# Fitting a nanobody to a DNA polymerase V subunit

How can a binder grip a surface that mixes oily side chains, charged groups and exposed backbone? Burying nonpolar surface is favorable, but polar groups that lose their water need new partners. That is the problem at this site, a short strand and nearby loops on the autoproteolytic subunit of translesion error-prone DNA polymerase V from Alphaproteobacteria.

Target: MLDSISYIGPIHSGLALSLPLAPSKVHCGFPSAAEDWLEDKLDLNQKLIKSPSSTFLFRVEGESMTGVGINDGDLLIVDRSIMPKHGKVVVAMVGGDMTVKRLNLKSNPPQLDPANPHFKSITEEFTVWGVVTSSITEL

Starting nanobody: QVQLQESGGGLVQPGGSLRLSCAASGDISRILLTGWYRQSPGKQRELVATIDFEGNANHVYSVKGRFTISRENAKNAWYLQMNSLKPEDTGVYYCHALLAFGRNSWGQGTQVTVSS

Co-folded model of the target and the binder:
């Protein structure tokens, strides 16, 4: 079965949205009451998007990458400013089609590997389009 | 936008040696992996060897021990030292660069002929 992804679009800048982040578990007792109320804040765009002008969204259509937690219907955050390296999860083009796979630069020939044993590696010529930095699963 | 230029092919007797060179120019920062492929008469183009910028090389089984790929980062150049050449090594040799974010680059090819 073929596996694919759908291009959604570039990341758009918006207003900063800092949300409370629950404190981490503490391994020792607290030294003061002020630390009990300390509230970290997190803007998800700032956390997940390091280079907005080079970052794009895709939708996953298939199951070839479930072994790395990328499921059918997930959003992928894809950054074109990151140099692909062996072992990275990438969006690649094969014969005009886009797919998400693990980049294998150590095989002969270089290939694109699924993270699901029911799928085969792609040994045809490919072009790396961008590096996947995050996936988002809606439950 | 990466251009590759090969040199070093030719006619050689069995058991002889040749050294192929490939020089890259243009947007070389996008190069992920370099290699040499060859195409024998009547066959599809096949991989011979690859090397990354850290110097990690891979050679296909049929050339292990006889061919050595190497690179010279300062010159953006890669080499294929071919020793103990056999008639079955005859073909057109192409240097290749796998690029981030664009079509891969191929050289024009250089003929290697191994015959007595």
């Amino acid at each position: 079965m073929l596996d694919s992804i759908s291009y959604i679009g570039p990341i758009h800048s918006g207003l900063a949205l800092s949300l409370p982040l629950a404190p981490s578990k503490v391994h020792c007792g607290f030294p003061s009451a002020a630390e009990d109320w300390l509230e970290d804040k997190l803007d998800l765009n700032q956390k997940l998007i390091k280079s907005p002008s080079s970052t794009f969204l895709f939708r996953v259509e298939g199951e070839s990458m479930t072994g790395v937690g990328i499921n059918d219907g997930d959003l992928l955050i894809v950054d074109r400013s990151i140099m692909p390296k062996h072992g990275k999860v990438v969006v690649a083009m094969v014969g005009g089609d886009m797919t998400v796979k693990r980049l294998n630069l150590k095989s002969n020939p270089p290939q694109l590997d699924p993270a699901n044993p029911h799928f085969k590696s792609i040994t045809e010529e490919f072009t790396v389009w961008g590096v996947v930095t995050s996936s988002i699963t809606e439950l | 936008q990466v251009q590759l230029q090969e040199s070093g092919g030719g006619l050689v007797q069995p058991g002889g040696s040749l050294r192929l060179s490939c020089a890259a120019s243009g947007d070389i920062s996008r190069i992920l992996l370099t290699g040499w492929y060859r195409q024998s008469p009547g066959k599809q183009r096949e991989l011979v060897a690859t090397i990354d910028f850290e110097g990690n090389a891979n050679h296909v089984y049929s050339v292990k021990g006889r061919f050595t790929i190497s690179r010279e980062n300062a010159k953006n150049a890669w080499y294929l030292q071919m020793n103990s050449l056999k008639p079955e090594d005859t073909g057109v040799y192409y240097c290749h660069a796998l690029l981030a974010f664009g079509r891969n680059s191929w050289g024009q090819g250089t003929q290697v002929t191994v015959s007595s």

All structures and binding effects here are computed, not measured in a laboratory. Residues are numbered sequentially along each chain, without an antibody scheme. Each step makes replacements in the binder and is compared with the baseline, the best design so far. CDR1, CDR2 and CDR3 are the binder's recognition loops.

## CDR1 and nearby contacts

Step 1. Which label fits Leu32Gly: beneficial, detrimental or neutral?

Result: Strongly detrimental in the prediction. Leu32, in CDR1, rests against target Met83 and Pro84, whereas the glycine variant cannot be placed reliably. Glycine removes the side chain and loosens the backbone, and either could matter. Leucine stays.

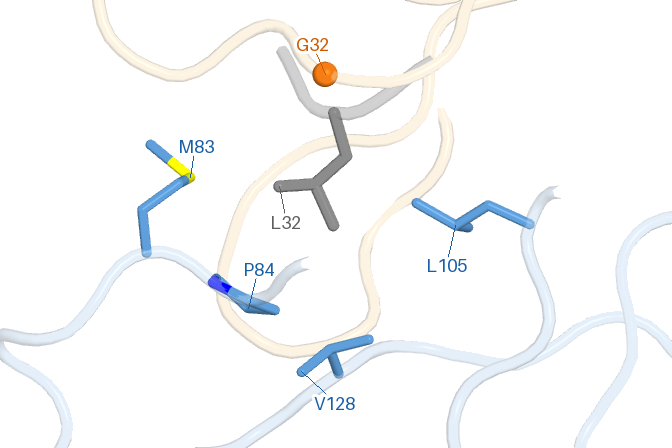
Leu32Gly laid onto the earlier pose near target Met83 and Pro84, with the old side chain gray, the new one orange and target residues blue. Throughout, dashed lines are the polar contacts of just the one model drawn; the text counts only contacts that most of the models share.

Step 2. Does binding survive Leu32Met intact?

Result: Yes, predicted binding is about the same. Methionine keeps target Met83 and Pro84 and reaches Val128, while binder Asn104 loses its hydrogen bond to the target Phe126 backbone. Together with step 1, this suggests that position 32 needs some nonpolar bulk. The baseline keeps leucine.

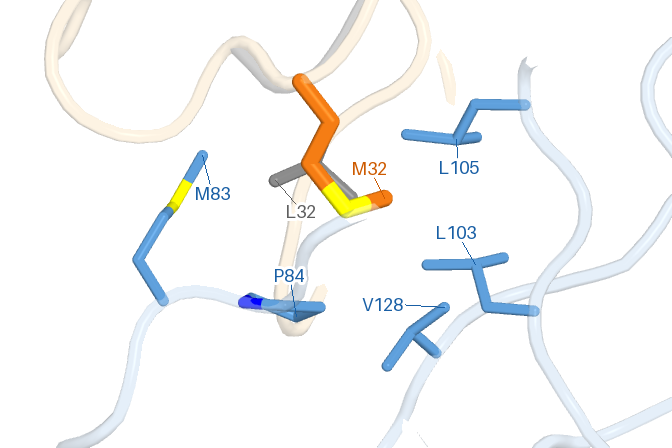
Leu32Met beside target Met83, Pro84 and Val128.

Step 3. Is Asn58Asp + Ala100Trp expected to keep, gain or lose binding?

Result: Likely to lose a great deal. In the baseline, CDR2 Asn58 hydrogen-bonds to the target Lys106 backbone and touches target Asn108, while CDR3 Ala100 meets target Pro84. The variant has no dependable modelled position. The new charge or the bulky ring could be responsible, and neither is kept.

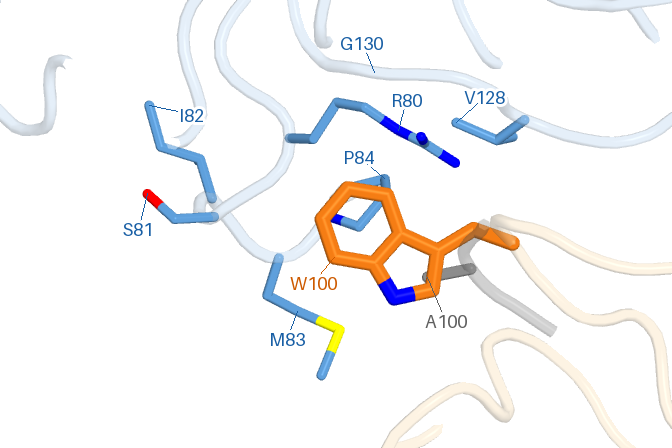
Ala100Trp near target Arg80, Met83 and Pro84.

Step 4. Is Leu33Gln beneficial, detrimental or neutral?

Result: Predicted to be highly detrimental. Leu33, in CDR1, lies against target Leu105 and Pro110, and with glutamine no convincing complex emerges. A polar amide probably suits these nonpolar partners poorly. Leucine stays.

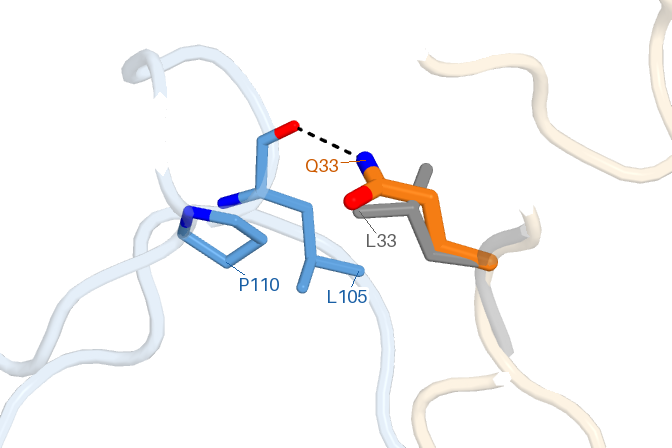
Leu33Gln with target Leu105 and Pro110.

## CDR3 and CDR1 against the target loops

Step 5. Does binding survive Asn104Trp intact?

Result: Yes, and predicted binding improves greatly. Asn104, in CDR3, hydrogen-bonds to the target Phe126 backbone. Tryptophan also makes such a bond, adds a backbone hydrogen bond to target Glu125 and packs against both residues. Elsewhere, binder Leu98 gains target Leu105 and Pro110, while binder Phe101 loses target Arg80. The indole ring probably helps by combining a broad face with a hydrogen-bond donor. Trp104 enters the baseline.

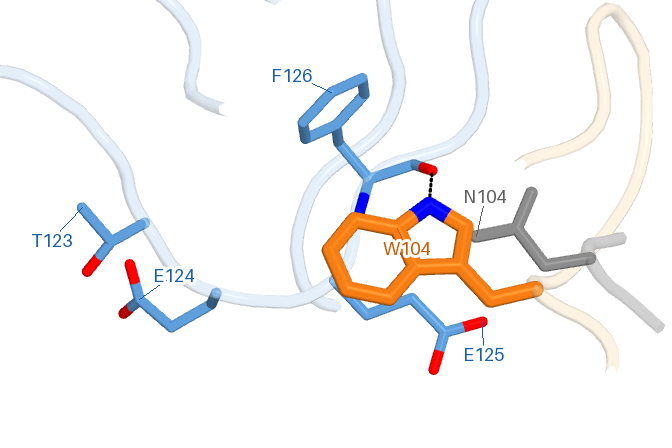
Asn104Trp beside target Glu125 and Phe126.

Step 6. Should we expect Leu33Trp to keep, gain or lose binding?

Result: Likely to lose binding. Tryptophan retains target Pro110, trades target Leu105 for Pro109 and hydrogen-bonds to target Asn108, as binder Thr50 now does too. However, binder Leu32 leaves target Met83 and Pro84 for Leu105, and binder Leu47 loses target Pro109. The larger ring seems to disturb its neighbors more than the new bonds repay. Leucine stays.

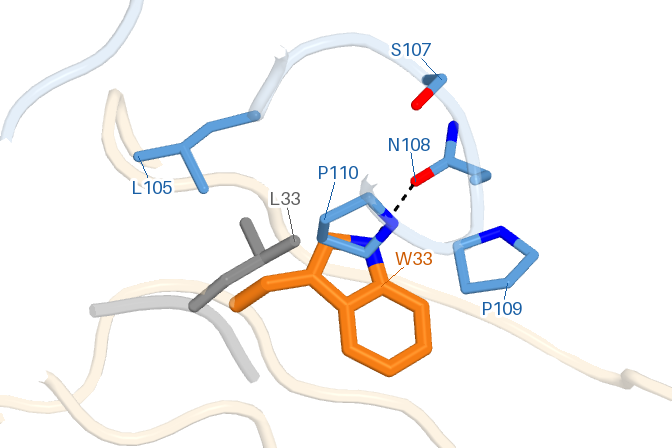
Leu33Trp among target Leu105, Asn108, Pro109 and Pro110.

Step 7. Which label fits Phe101Trp: beneficial, detrimental or neutral?

Result: Beneficial, as modelled. In the baseline, CDR3 Phe101 contacts target Pro84 and Trp129. Tryptophan contacts target Met83 and Pro84, and its backbone hydrogen-bonds to that of target Val128, a bond also seen in the starting design. The larger ring may cover this nonpolar patch better. Trp101 is carried forward.

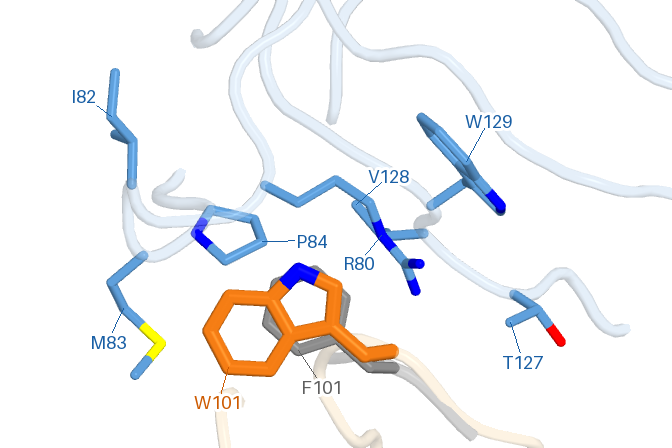
Phe101Trp with target Met83, Pro84, Val128 and Trp129.

Step 8. Does binding survive Trp104Gln intact?

Result: No, it is predicted to weaken sharply. Glutamine still touches target Glu125 but loses both hydrogen bonds and the packing against target Phe126. Binder Leu98 loses target Leu105 and Pro110, and binder Arg103 loses a salt bridge to target Glu125. Binder Asn58 picks up a hydrogen bond to the target Lys106 backbone, apparently too little to offset the missing ring. Trp104 stays.

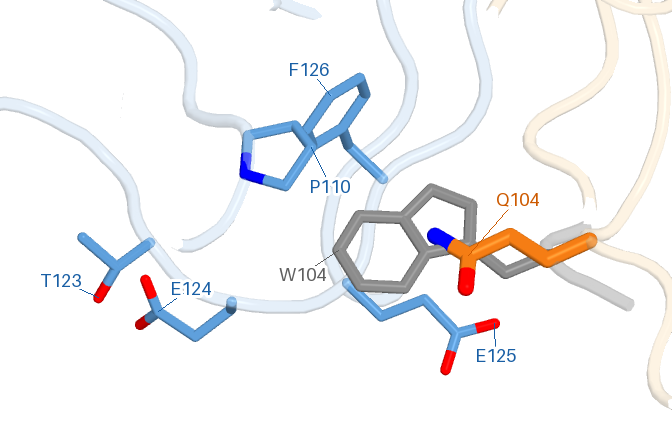
Trp104Gln near target Glu125 and Phe126.

## CDR2 and the CDR3 edge beside the target strand

Step 9. Is Thr50Leu + Ala100Lys expected to keep, gain or lose binding?

Result: Likely to lose heavily. In the baseline, CDR2 Thr50 grazes target Asn108, and binder Ala100 sits against target Pro84. The variant has no reliable placement. As in step 3, crowding at position 100 is plausible, but a second replacement clouds the cause. Both are dropped.

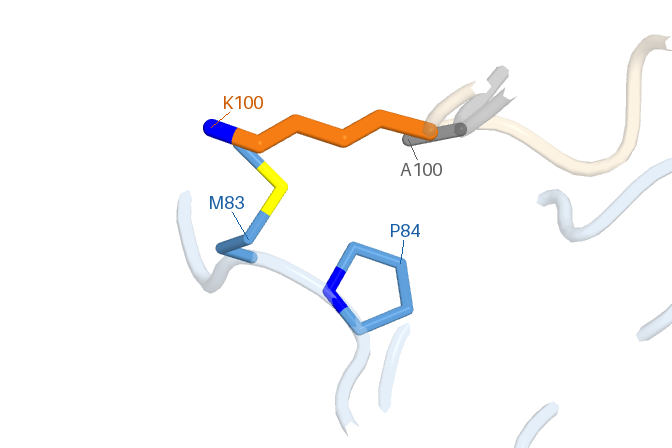
Ala100Lys laid onto the earlier pose beside target Met83 and Pro84.

Step 10. Is Gly102Tyr beneficial, detrimental or neutral?

Result: Severely detrimental to computed binding. Gly102, in CDR3, only brushes target Phe126, Thr127 and Val128, and tyrosine leaves the complex poorly defined. There may be too little room for a ring beside the strand. The baseline is unchanged.

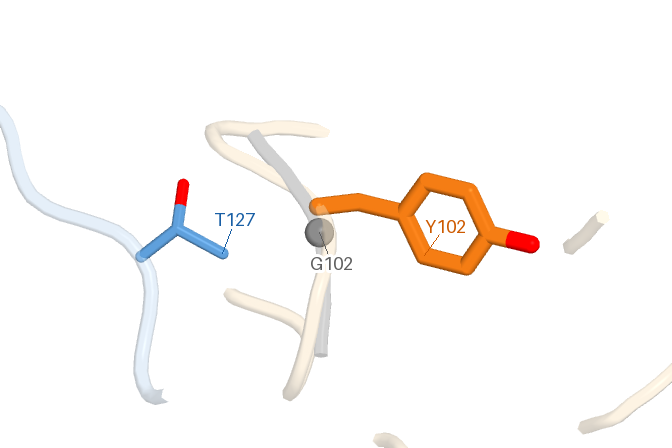
Gly102Tyr next to target Thr127.

Step 11. Does binding survive Trp104Leu intact?

Result: No, predicted binding falls steeply. Tryptophan packs against and hydrogen-bonds to target Glu125 and Phe126, whereas leucine gives no trustworthy pose. With asparagine and glutamine also faring much worse, neither oiliness nor polarity alone appears sufficient. Trp104 stays.

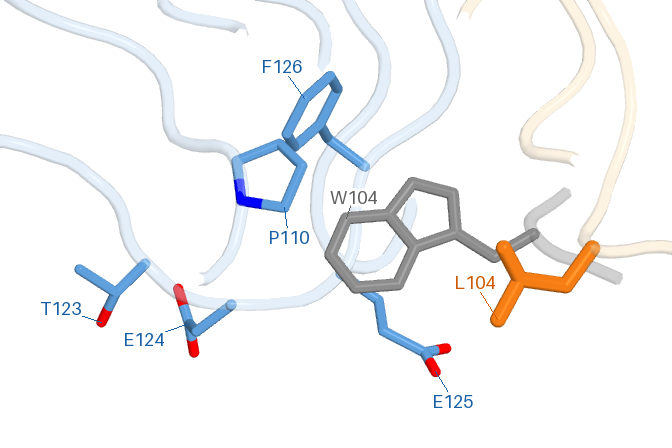
Trp104Leu near target Pro110, Glu125 and Phe126.

Step 12. Should we expect Gly102Ser + Arg103Pro to keep, gain or lose binding?

Result: Likely to gain binding. Serine, like glycine, skims target Thr127 and Val128, though no longer Phe126. Proline gives up arginine's salt bridge to target Glu125 and only lightly meets target Glu125 and Thr127. These contacts do not explain the gain. A stiffer CDR3 might, but neither replacement can be credited alone. Both join the baseline.

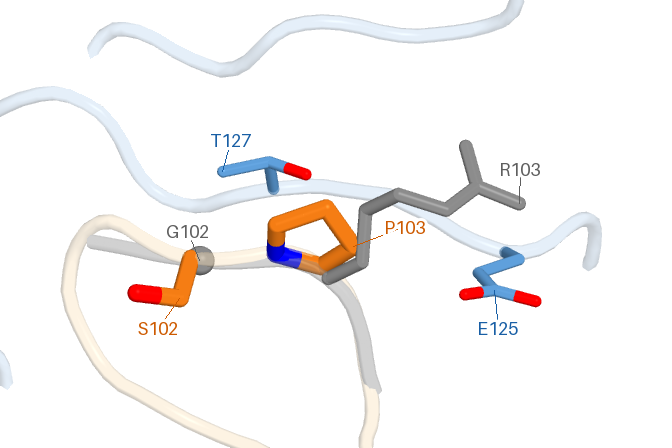
Gly102Ser + Arg103Pro beside target Glu125 and Thr127.

## Around the target loop from Leu105 to Pro110

Step 13. Which label fits His59Tyr: beneficial, detrimental or neutral?

Result: Roughly neutral in the prediction. His59, in CDR2, scarcely reaches target Asn108, while tyrosine makes a backbone hydrogen bond to it. That bond may merely replace one with water. Histidine stays.

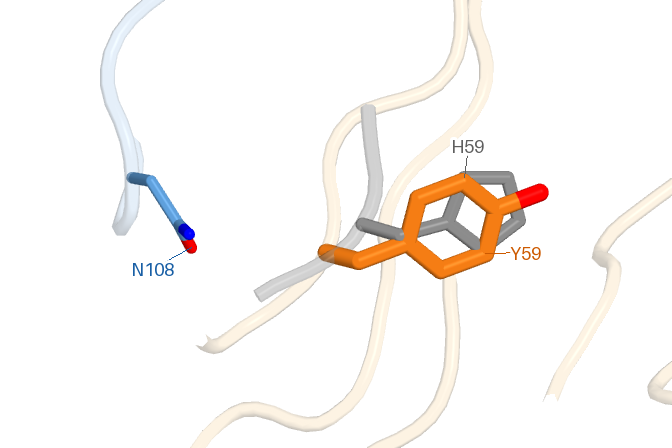
His59Tyr next to target Asn108.

Step 14. Does binding survive Leu33Phe + Trp101Ala intact?

Result: No, modelled binding weakens greatly. In the baseline, binder Leu33 meets target Leu105 and Pro110. Binder Trp101 now spans target Arg80, Met83, Pro84 and Trp129 and pairs with the target Val128 backbone. The variant cannot be positioned with confidence. Losing the indole, enlarging residue 33 or both could be the cause, and neither replacement is kept.

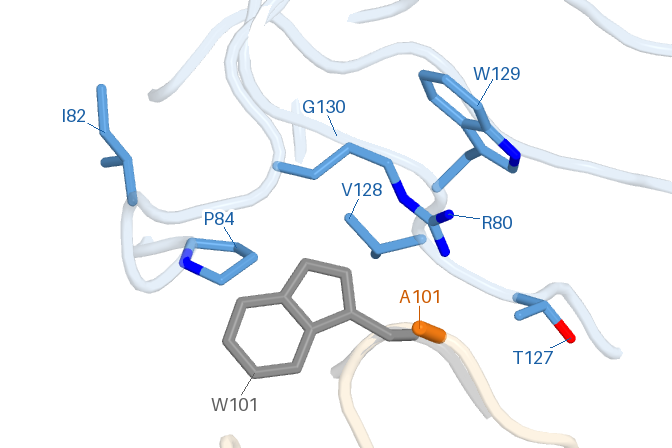
Trp101Ala with target Arg80, Pro84, Val128 and Trp129.

Step 15. Is Leu98Tyr expected to keep, gain or lose binding?

Result: Likely to lose by a wide margin. Leu98, in CDR3, bridges target Leu105, Pro110 and Phe126. Tyrosine retains only Pro110, although binder Leu32 gains target Leu105. A flat, hydroxyl-tipped ring probably fits this nonpolar cluster less well than branched leucine, which stays.

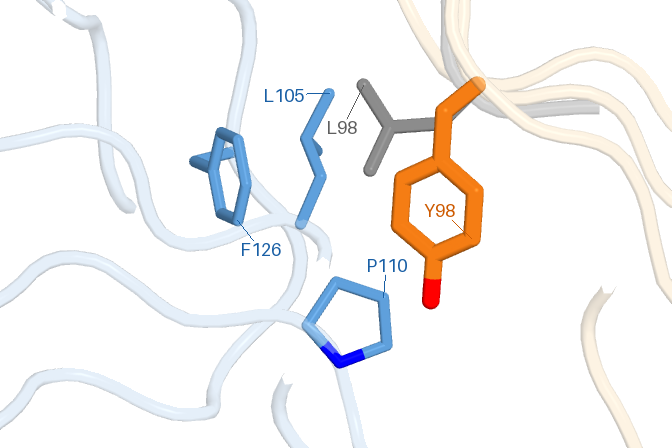
Leu98Tyr among target Leu105, Pro110 and Phe126.

## The whole interface

The best design carries Phe101Trp + Gly102Ser + Arg103Pro + Asn104Trp. It is predicted to bind far better than the start, and its interface is modelled with confidence.

Final nanobody: QVQLQESGGGLVQPGGSLRLSCAASGDISRILLTGWYRQSPGKQRELVATIDFEGNANHVYSVKGRFTISRENAKNAWYLQMNSLKPEDTGVYYCHALLAWSPWSWGQGTQVTVSS

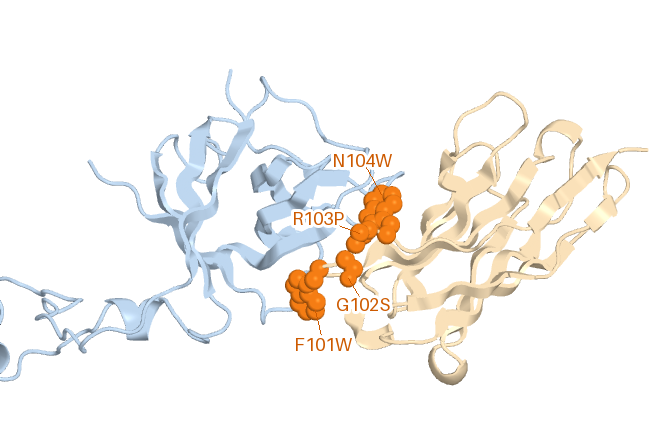
The final complex, with the target pale blue, the binder pale orange and side chains that differ from the start as orange spheres.

The predictions favor a largely nonpolar interface supported by hydrogen bonds to the target backbone. Tryptophan is preferred at binder position 101, over the patch around target Pro84, and especially at 104, against target Glu125 and Phe126. Leucine suits binder positions 33 and 98, facing target Leu105 and Pro110, while position 32 accepts leucine or methionine. Binder framework Leu47 also contacts target Asn108 and Pro109, though no step tests it. Serine and proline are favored as a pair at binder positions 102 and 103.

In the binder, the predictions argue against glycine at 32, glutamine or tryptophan at 33, tyrosine at 98 or 102, and asparagine, glutamine or leucine at 104. Alanine is the cautious choice at 100, although larger residues there are tested only alongside other replacements.